# Designing a minibinder against YoeB

The target, the putative mRNA interferase YoeB from the FCB group: MEIFITDDAKEQFRYWKKSGNKKSIQKIDNLLESISNSPYKGIGHPKPLCDDYAGCWSRKIDGKNRIVYRVDETKGVIYIYSVLGHYQRRVE

The starting design, a 94-residue minibinder: QRSKEEKLKAIDSMKPEDIELALQFLTPDPNGRIFIPVRGSDPEGEGYFLQLAIAKNPEKIKKLREELEEEAEKGNYERAKELLKEILKEVLSQ

Predicted structure:
Amino acid sequence: MEIFITDDAKEQFRYWKKSGNKKSIQKIDNLLESISNSPYKGIGHPKPLCDDYAGCWSRKIDGKNRIVYRVDETKGVIYIYSVLGHYQRRVE
Amino acid sequence: QRSKEEKLKAIDSMKPEDIELALQFLTPDPNGRIFIPVRGSDPEGEGYFLQLAIAKNPEKIKKLREELEEEAEKGNYERAKELLKEILKEVLSQ
Repeated sequence: MEIFITDDAKEQFRYWKKSGNKKSIQKIDNLLESISNSPYKGIGHPKPLCDDYAGCWSRKIDGKNRIVYRVDETKGVIYIYSVLGHYQRRVE
Repeated sequence: QRSKEEKLKAIDSMKPEDIELALQFLTPDPNGRIFIPVRGSDPEGEGYFLQLAIAKNPEKIKKLREELEEEAEKGNYERAKELLKEILKEVLSQ
């Protein structure tokens, strides 16, 4: 399946490049390959999201950061919405 | 799916910031795997598609990427776009 990087997510990739964190950058590349080959299973503990992110999935980059994405099987496209930060459910 | 010709043409519309971001993806990993960003429109918005490929000649891709980065640092973005097209052609012809 093809991966589509939104312009909003583009700045987050720029952040990672400027960070110089080569381990995390490599992890993101591996996750993107895994997502493109098998969007619902693979490395990074794929999880379906709920609430404001219903219909999206996540993969773990590290303890603080996740990839948030959505799969359109009809188009054969995977939309990457975020590669920086953590989805936070407003549950308190 | 977009054709080879459409992907090559889409490079012409890339902005300088898009070219610099694309450099993040243009380095083959140890297995020769590479993502090649190609700008595109979608009903979800503007952005770019990542073309996954296996670089048959990763040393050629590495040299082209190094030249692309150098030209972009000089502000020679038309030359950088030509180099990005060469990388895409190399990968799609394999």

The site combines a target strand running from Glu2 to Thr6, neighbouring strand residues Arg70, Tyr79 and Tyr81, and helical surfaces bearing Lys10, Phe13, Asp29 and Glu33. Structures and outcomes here are computed, with every effect resting on a model's assessment of the interface rather than a measurement. All substitutions are in the binder, each design being made from the running best and compared with it.

## The first strand and adjoining loop

Q: What does Pro43 to Phe do at the end of the first strand?

A: Predicted affinity stays about level. Both side chains merely graze target Lys75, so the larger ring appears to find little to grip. The starting design remains the running best.

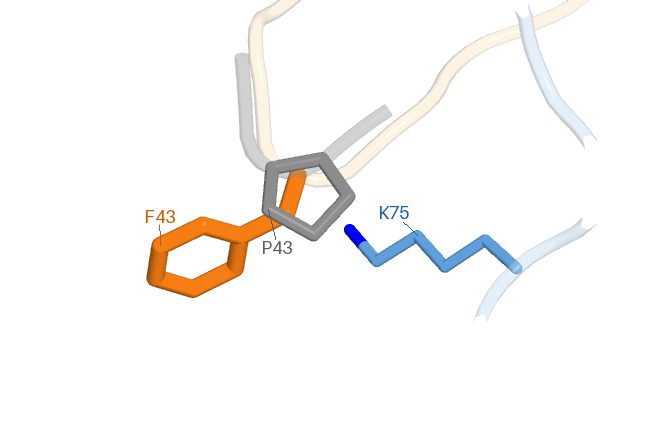
Pro43 to Phe beside target Lys75, with the old side chain gray, the new one orange and target residues blue. Throughout, dashed lines are the polar contacts of just the one model drawn; the description keeps to bonds found in a majority of the models.

Q: What about Arg33 to Lys and Arg39 to Gln in that strand, with Glu44 to Asp in the loop?

A: Predicted affinity hardly moves. Lys33 preserves the salt bridge to target Glu33, while Gln39 gives up the one to target Asp7. The shorter Asp44 loses its links to target Arg70 and Tyr81. These polar contacts may be dispensable, or offset by new ones elsewhere.

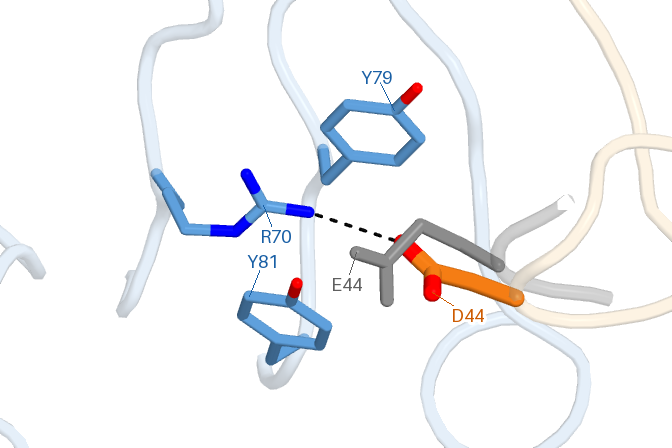
Glu44 to Asp, with target Arg70, Tyr79 and Tyr81.

Q: How do Asp18 to Tyr in the second helix, Phe35 to Leu in the first strand and Glu46 to Asn in the loop fare?

A: Predicted affinity falls, and the model cannot place the binder reliably. The original residues supply, respectively, a salt bridge to target Lys10, packing on target Leu32 and Glu33, and a backbone hydrogen bond to target Asp7. No single substitution can be blamed.

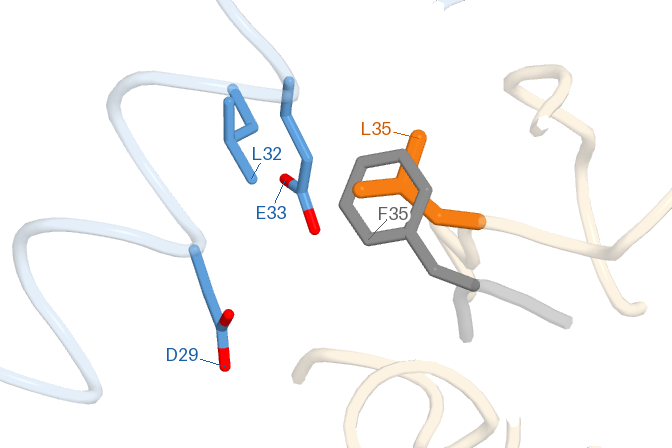
Phe35 to Leu near target Asp29, Leu32 and Glu33.

Q: What happens with Glu44 to Phe alone?

A: There is no real change in predicted affinity. The ring still rests on target Tyr79 but forfeits the salt bridge to Arg70 and hydrogen bond to Tyr81. An acid is apparently not essential here.

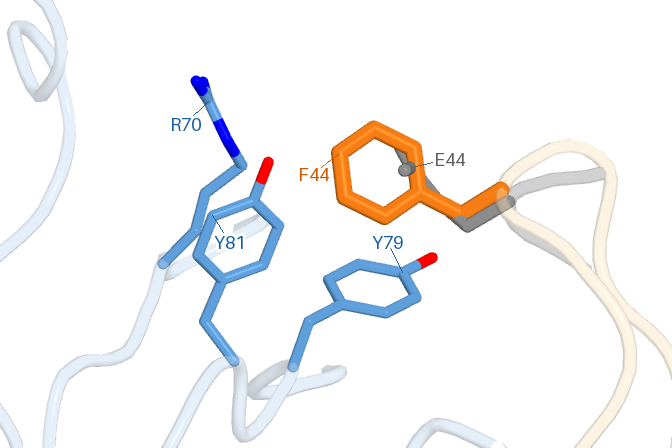
Glu44 to Phe, with target Arg70, Tyr79 and Tyr81.

Q: And Glu46 to Leu alone?

A: Predicted affinity falls, and the binding arrangement becomes uncertain. Glu46 bonds to target Asp7 through its backbone, which leucine could also do, so the contacts leave this unexplained.

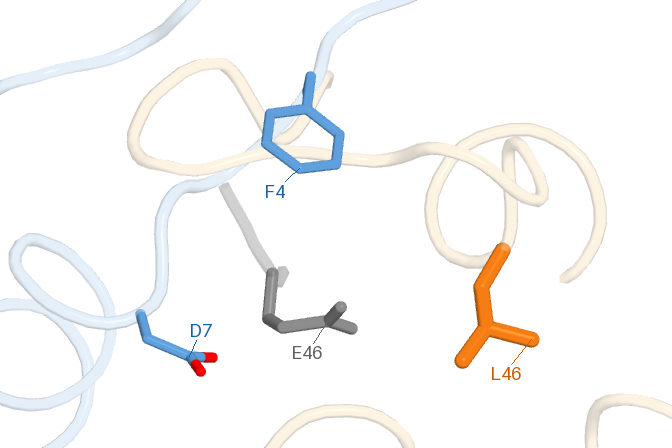
Glu46 to Leu laid onto the earlier design's pose, near target Phe4 and Asp7.

## The second helix and both strands

Q: What follows from Gln24 to Ala in the helix, Glu46 to Arg, and Tyr48 to His in the second strand?

A: Predicted affinity falls, with no dependable pose. In the running best, Gln24 hydrogen-bonds to the backbone of target Phe13, while Tyr48 pairs with target Ile5 and lies against Lys10. Trimming either could matter, as could replacing Glu46.

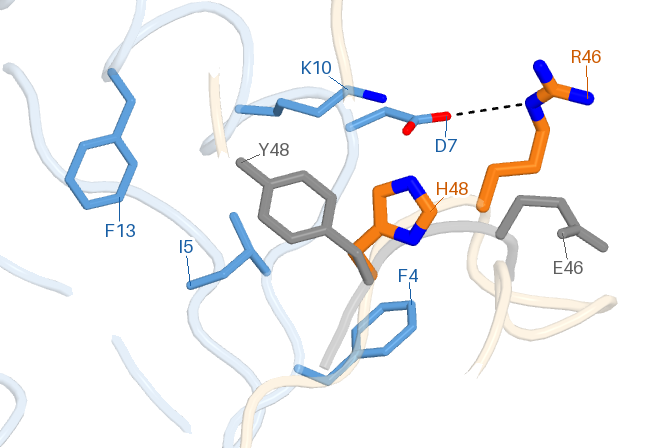
Tyr48 to His and Glu46 to Arg, near target Phe4, Ile5, Asp7 and Lys10.

Q: What about Arg33 to Ala, Asp42 to Glu and Leu52 to Ile, all in the strands?

A: Predicted affinity holds steady. Ala33 and Ile52 let go of target Glu33. The longer Glu42 keeps its contacts with target Phe4 and Tyr79 and adds a salt bridge to Lys75, perhaps compensating.

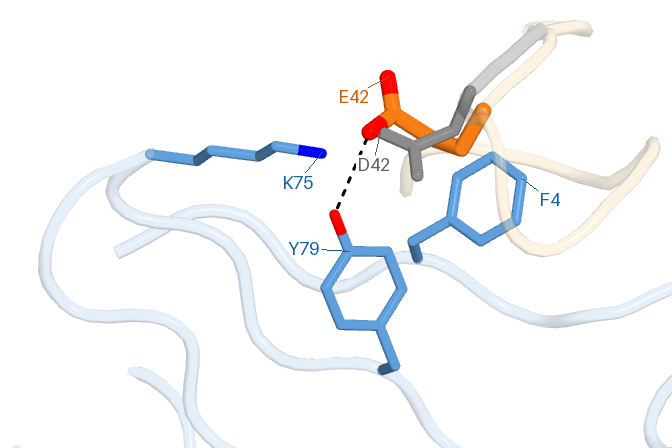
Asp42 to Glu, with target Phe4, Lys75 and Tyr79.

Q: What does Phe25 to Arg do in the helix?

A: Predicted affinity rises sharply, making this the running best. Packing on target Phe13 gives way to a salt bridge with target Asp29, and binder Arg33 gains contacts with target Asp29 and Asn30. Positive charge plausibly suits this acidic patch in the present design.

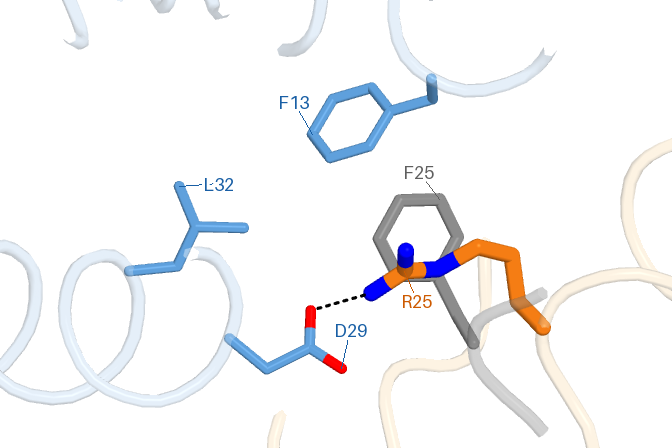
Phe25 to Arg, with target Phe13, Asp29 and Leu32.

Q: How does Arg25 to Phe fare alongside Phe35 to Ala and Glu44 to Lys?

A: Predicted affinity falls. The salt bridge to target Asp29 disappears, Ala35 is too small to reach target Leu32, and Lys44 loses its hold on target Arg70, Tyr79 and Tyr81. Undoing the previous gain could be explanation enough, so Arg25 stays.

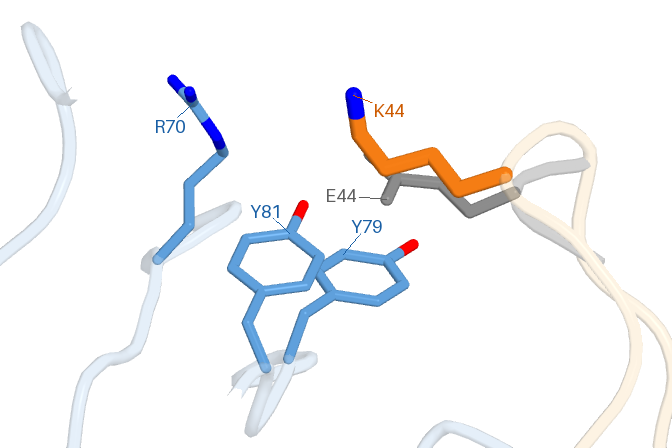
Glu44 to Lys, with target Arg70, Tyr79 and Tyr81.

Q: What comes of Leu21 to Phe in the helix, Leu26 to Val in the following loop and Leu52 to Arg in the second strand?

A: A large rise in predicted affinity carries all three into the running best. Phe21 extends its packing from target Lys10 to Ile5 and Phe13. Arg52 adds a salt bridge to target Glu33, which binder Arg33 relinquishes, and hydrogen bonds to target Ser36 and Asn37. Position 26 makes no lasting contact either way. Fuller hydrophobic packing and new polar pairing may both contribute.

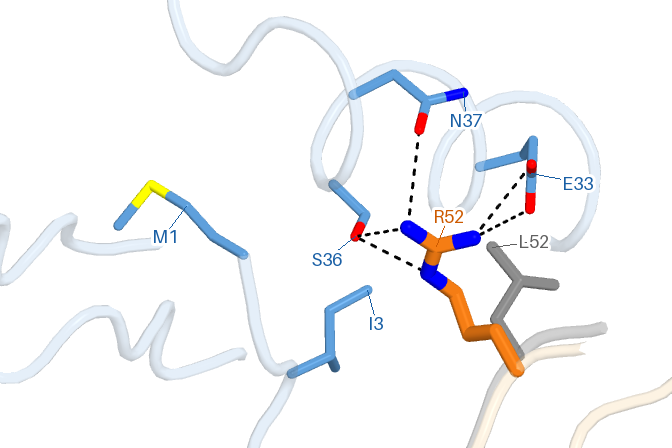
Leu52 to Arg, with target Glu33, Ser36 and Asn37.

## Strand pairing and its surroundings

Q: What about Arg33 to His, Glu44 to Leu and, in the second strand, Leu50 to His?

A: Predicted affinity falls steeply. His33 loses target Asp29 and Asn30, and Leu44 retains only target Tyr79. His50 keeps the backbone pairing and packing, but sets a polar ring against target Ile3 and Ile5, a possible cost.

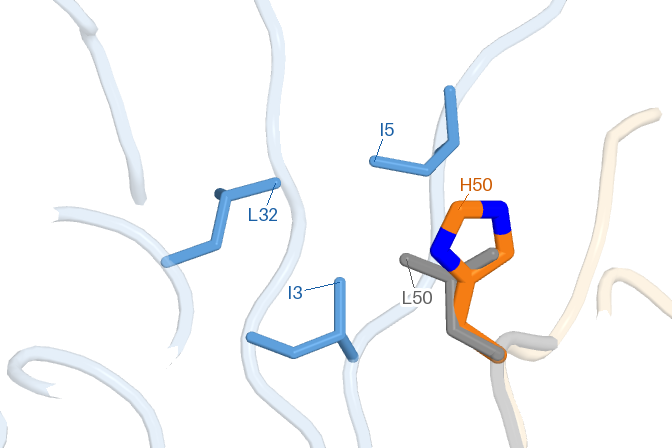
Leu50 to His, with target Ile3, Ile5 and Leu32.

Q: How do Arg25 to Ile, Phe35 to Asn and Glu46 to Leu fare together?

A: The fall in predicted affinity is large, and the binder's placement is doubtful. Isoleucine cannot form a salt bridge with target Asp29, and asparagine is a poor partner for target Leu32. Leu46 is also unfavorable alone in an earlier design.

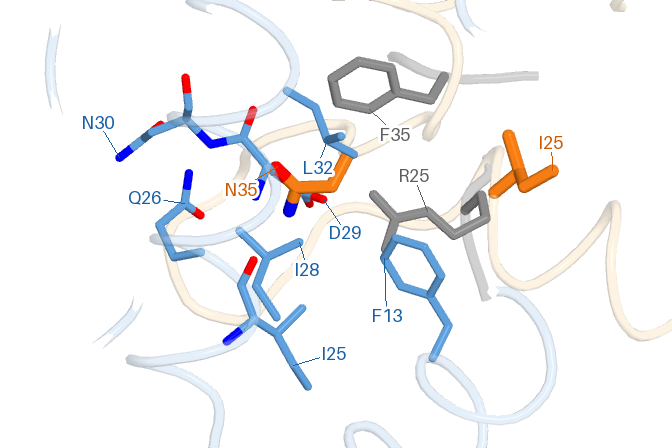
Phe35 to Asn and Arg25 to Ile laid onto the earlier design's pose, near target Phe13, Asp29 and Leu32.

Q: What does Glu46 to Trp do by itself?

A: Predicted affinity falls a long way, again without a trustworthy pose. Glu46 now only brushes target Phe4, Thr6 and Asp7, so direct contacts explain little. It may instead support the loop's shape.

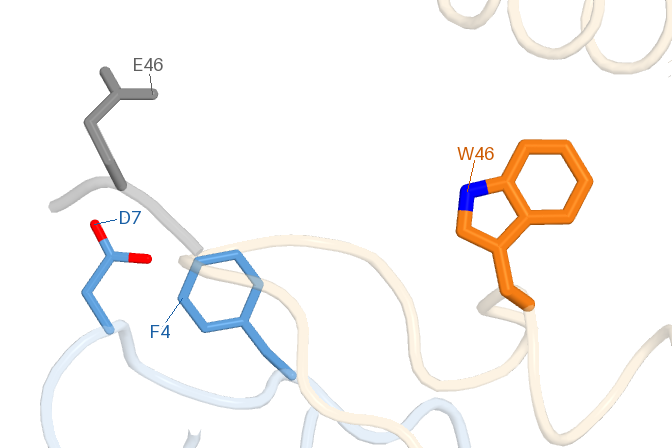
Glu46 to Trp laid onto the earlier design's pose, near target Phe4 and Asp7.

Q: What about Pro43 to Asp, Gly47 to Lys in the loop, and Arg52 to His?

A: Predicted affinity falls sharply. Asp43 does gain a salt bridge to target Lys75, and Lys47 packs on target Phe4 and Tyr79. However, His52 trades its salt bridge with target Glu33 for a hydrogen bond and loses Ser36 and Asn37. Replacing proline and glycine might also strain the turn.

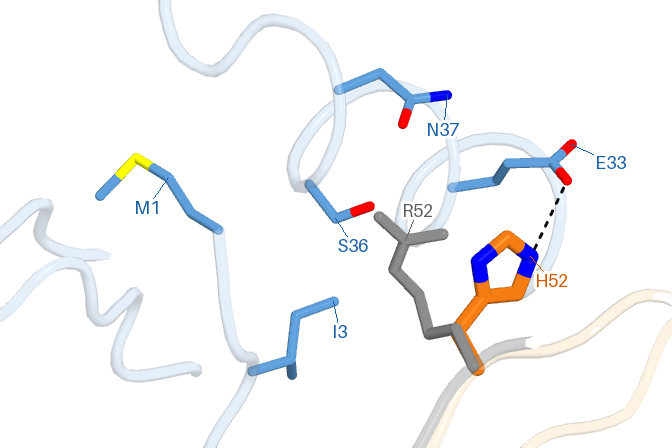
Arg52 to His, with target Glu33, Ser36 and Asn37.

Q: What follows from Gln1 to Ala at the terminus, Phe21 to Tyr, and Phe49 to Met in the second strand?

A: Predicted affinity falls. Position 1 scarcely meets the target either way, and Met49 adds target Ile3 and Val77 to its packing on Glu2 and Phe4. Tyr21 loses target Ile5 and Phe13, suggesting that its hydroxyl fits this nonpolar patch poorly, though the effect is not isolated.

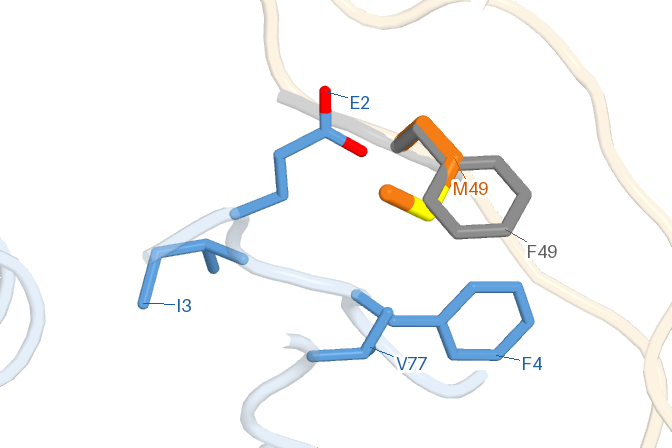
Phe49 to Met, with target Glu2, Ile3, Phe4 and Val77.

Q: And Pro43 to Ile, Glu44 to Asp and Arg52 to Trp?

A: Predicted affinity is essentially unchanged, so none is kept. Ile43 leans on target Tyr79, and Asp44 maintains the bonds to target Arg70 and Tyr81. Trp52 packs on target Glu33 and hydrogen-bonds to Ser36, while binder Arg33 takes over the salt bridge. A long or bulky side chain may suffice at 52.

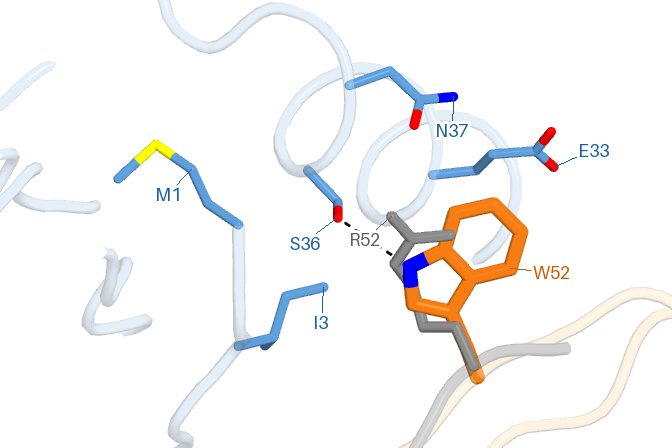
Arg52 to Trp, with target Glu33, Ser36 and Asn37.

Q: How do Arg33 to Lys, Glu44 to Lys and Tyr48 to His fare?

A: Predicted affinity falls heavily. Lys33 forms a salt bridge with target Glu33 but loses Asp29 and Asn30. Lys44 brings positive charge close to target Arg70, and His48 keeps its backbone bond to target Ile5 but stops packing on Lys10. Repulsion and lost packing are both plausible causes.

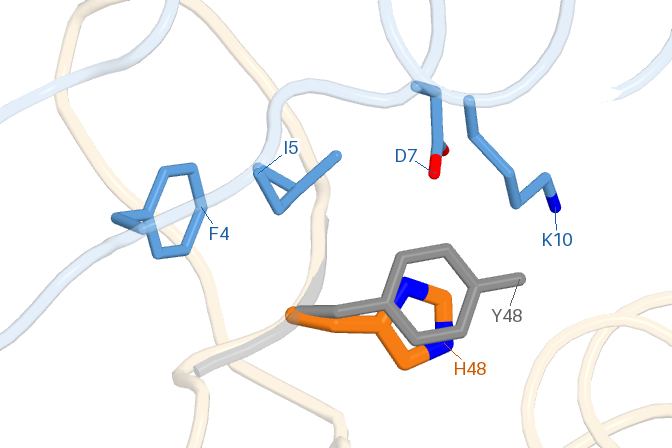
Tyr48 to His, with target Phe4, Ile5, Asp7 and Lys10.

## The helix, its loop and the second strand

Q: What comes of Arg25 to Phe, Asp29 to Ser in the loop, and Leu50 to Met?

A: Predicted affinity rises, and this becomes the running best. Phe25 packs on target Phe13 and Leu32, while binder Arg33 now bridges both target Asp29 and Glu33, perhaps making Arg25 unnecessary. Ser29 has no stable contact, but removes a negative charge near the acidic patch. Met50 preserves the contacts with target Ile3 and Ile5. Their separate contributions are unknown.

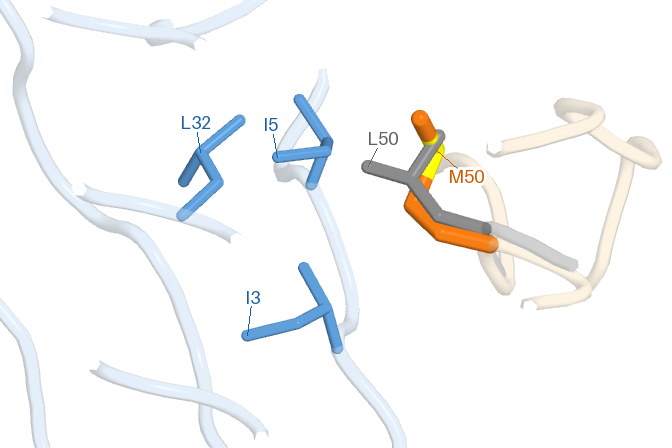
Leu50 to Met, with target Ile3, Ile5 and Leu32.

## What the target wants

This last design is the overall best, with a confidently modelled interface and predicted affinity far above the start. It carries Phe21, Val26, Ser29, Met50 and Arg52, with position 25 back at Phe.

Its sequence: QRSKEEKLKAIDSMKPEDIEFALQFVTPSPNGRIFIPVRGSDPEGEGYFMQRAIAKNPEKIKKLREELEEEAEKGNYERAKELLKEILKEVLSQ

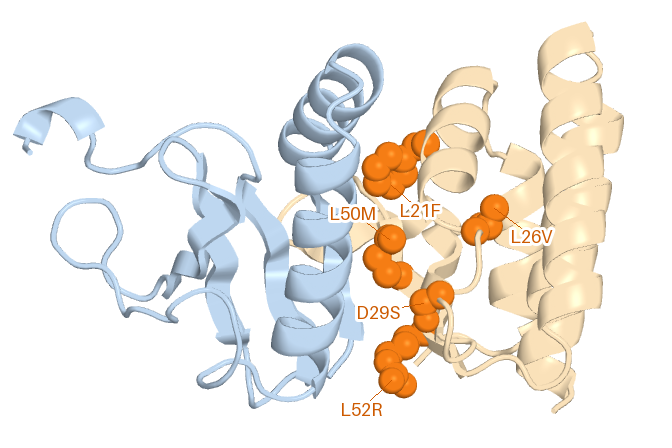
The whole final complex, target pale blue and binder pale orange, with side chains that differ from the start as orange spheres.

The predictions favor a binder strand whose positions 48 and 50 pair with the backbone of target Ile5 and Ile3. Around it, they favor Tyr48 against target Lys10, Phe49 on target Phe4, and nonpolar Leu or Met at 50. Phe21 covers target Ile5 and Phe13, and Phe35 covers target Leu32.

The target's acidic Asp29 and Glu33 suit arginine, supplied from binder positions 25, 33 or 52. Position 25 can be Arg or Phe depending on its neighbours, and Trp is tolerated at 52. An acid at 42 meets target Tyr79, while 44 accepts Glu, Asp or Phe.

Above all, the predictions favor keeping Glu46, since every design replacing it loses a reliable pose. They also caution against Lys at 44, His at 48, 50 or 52, Tyr at 21 and smaller residues at 35, although these appear only in combined substitutions.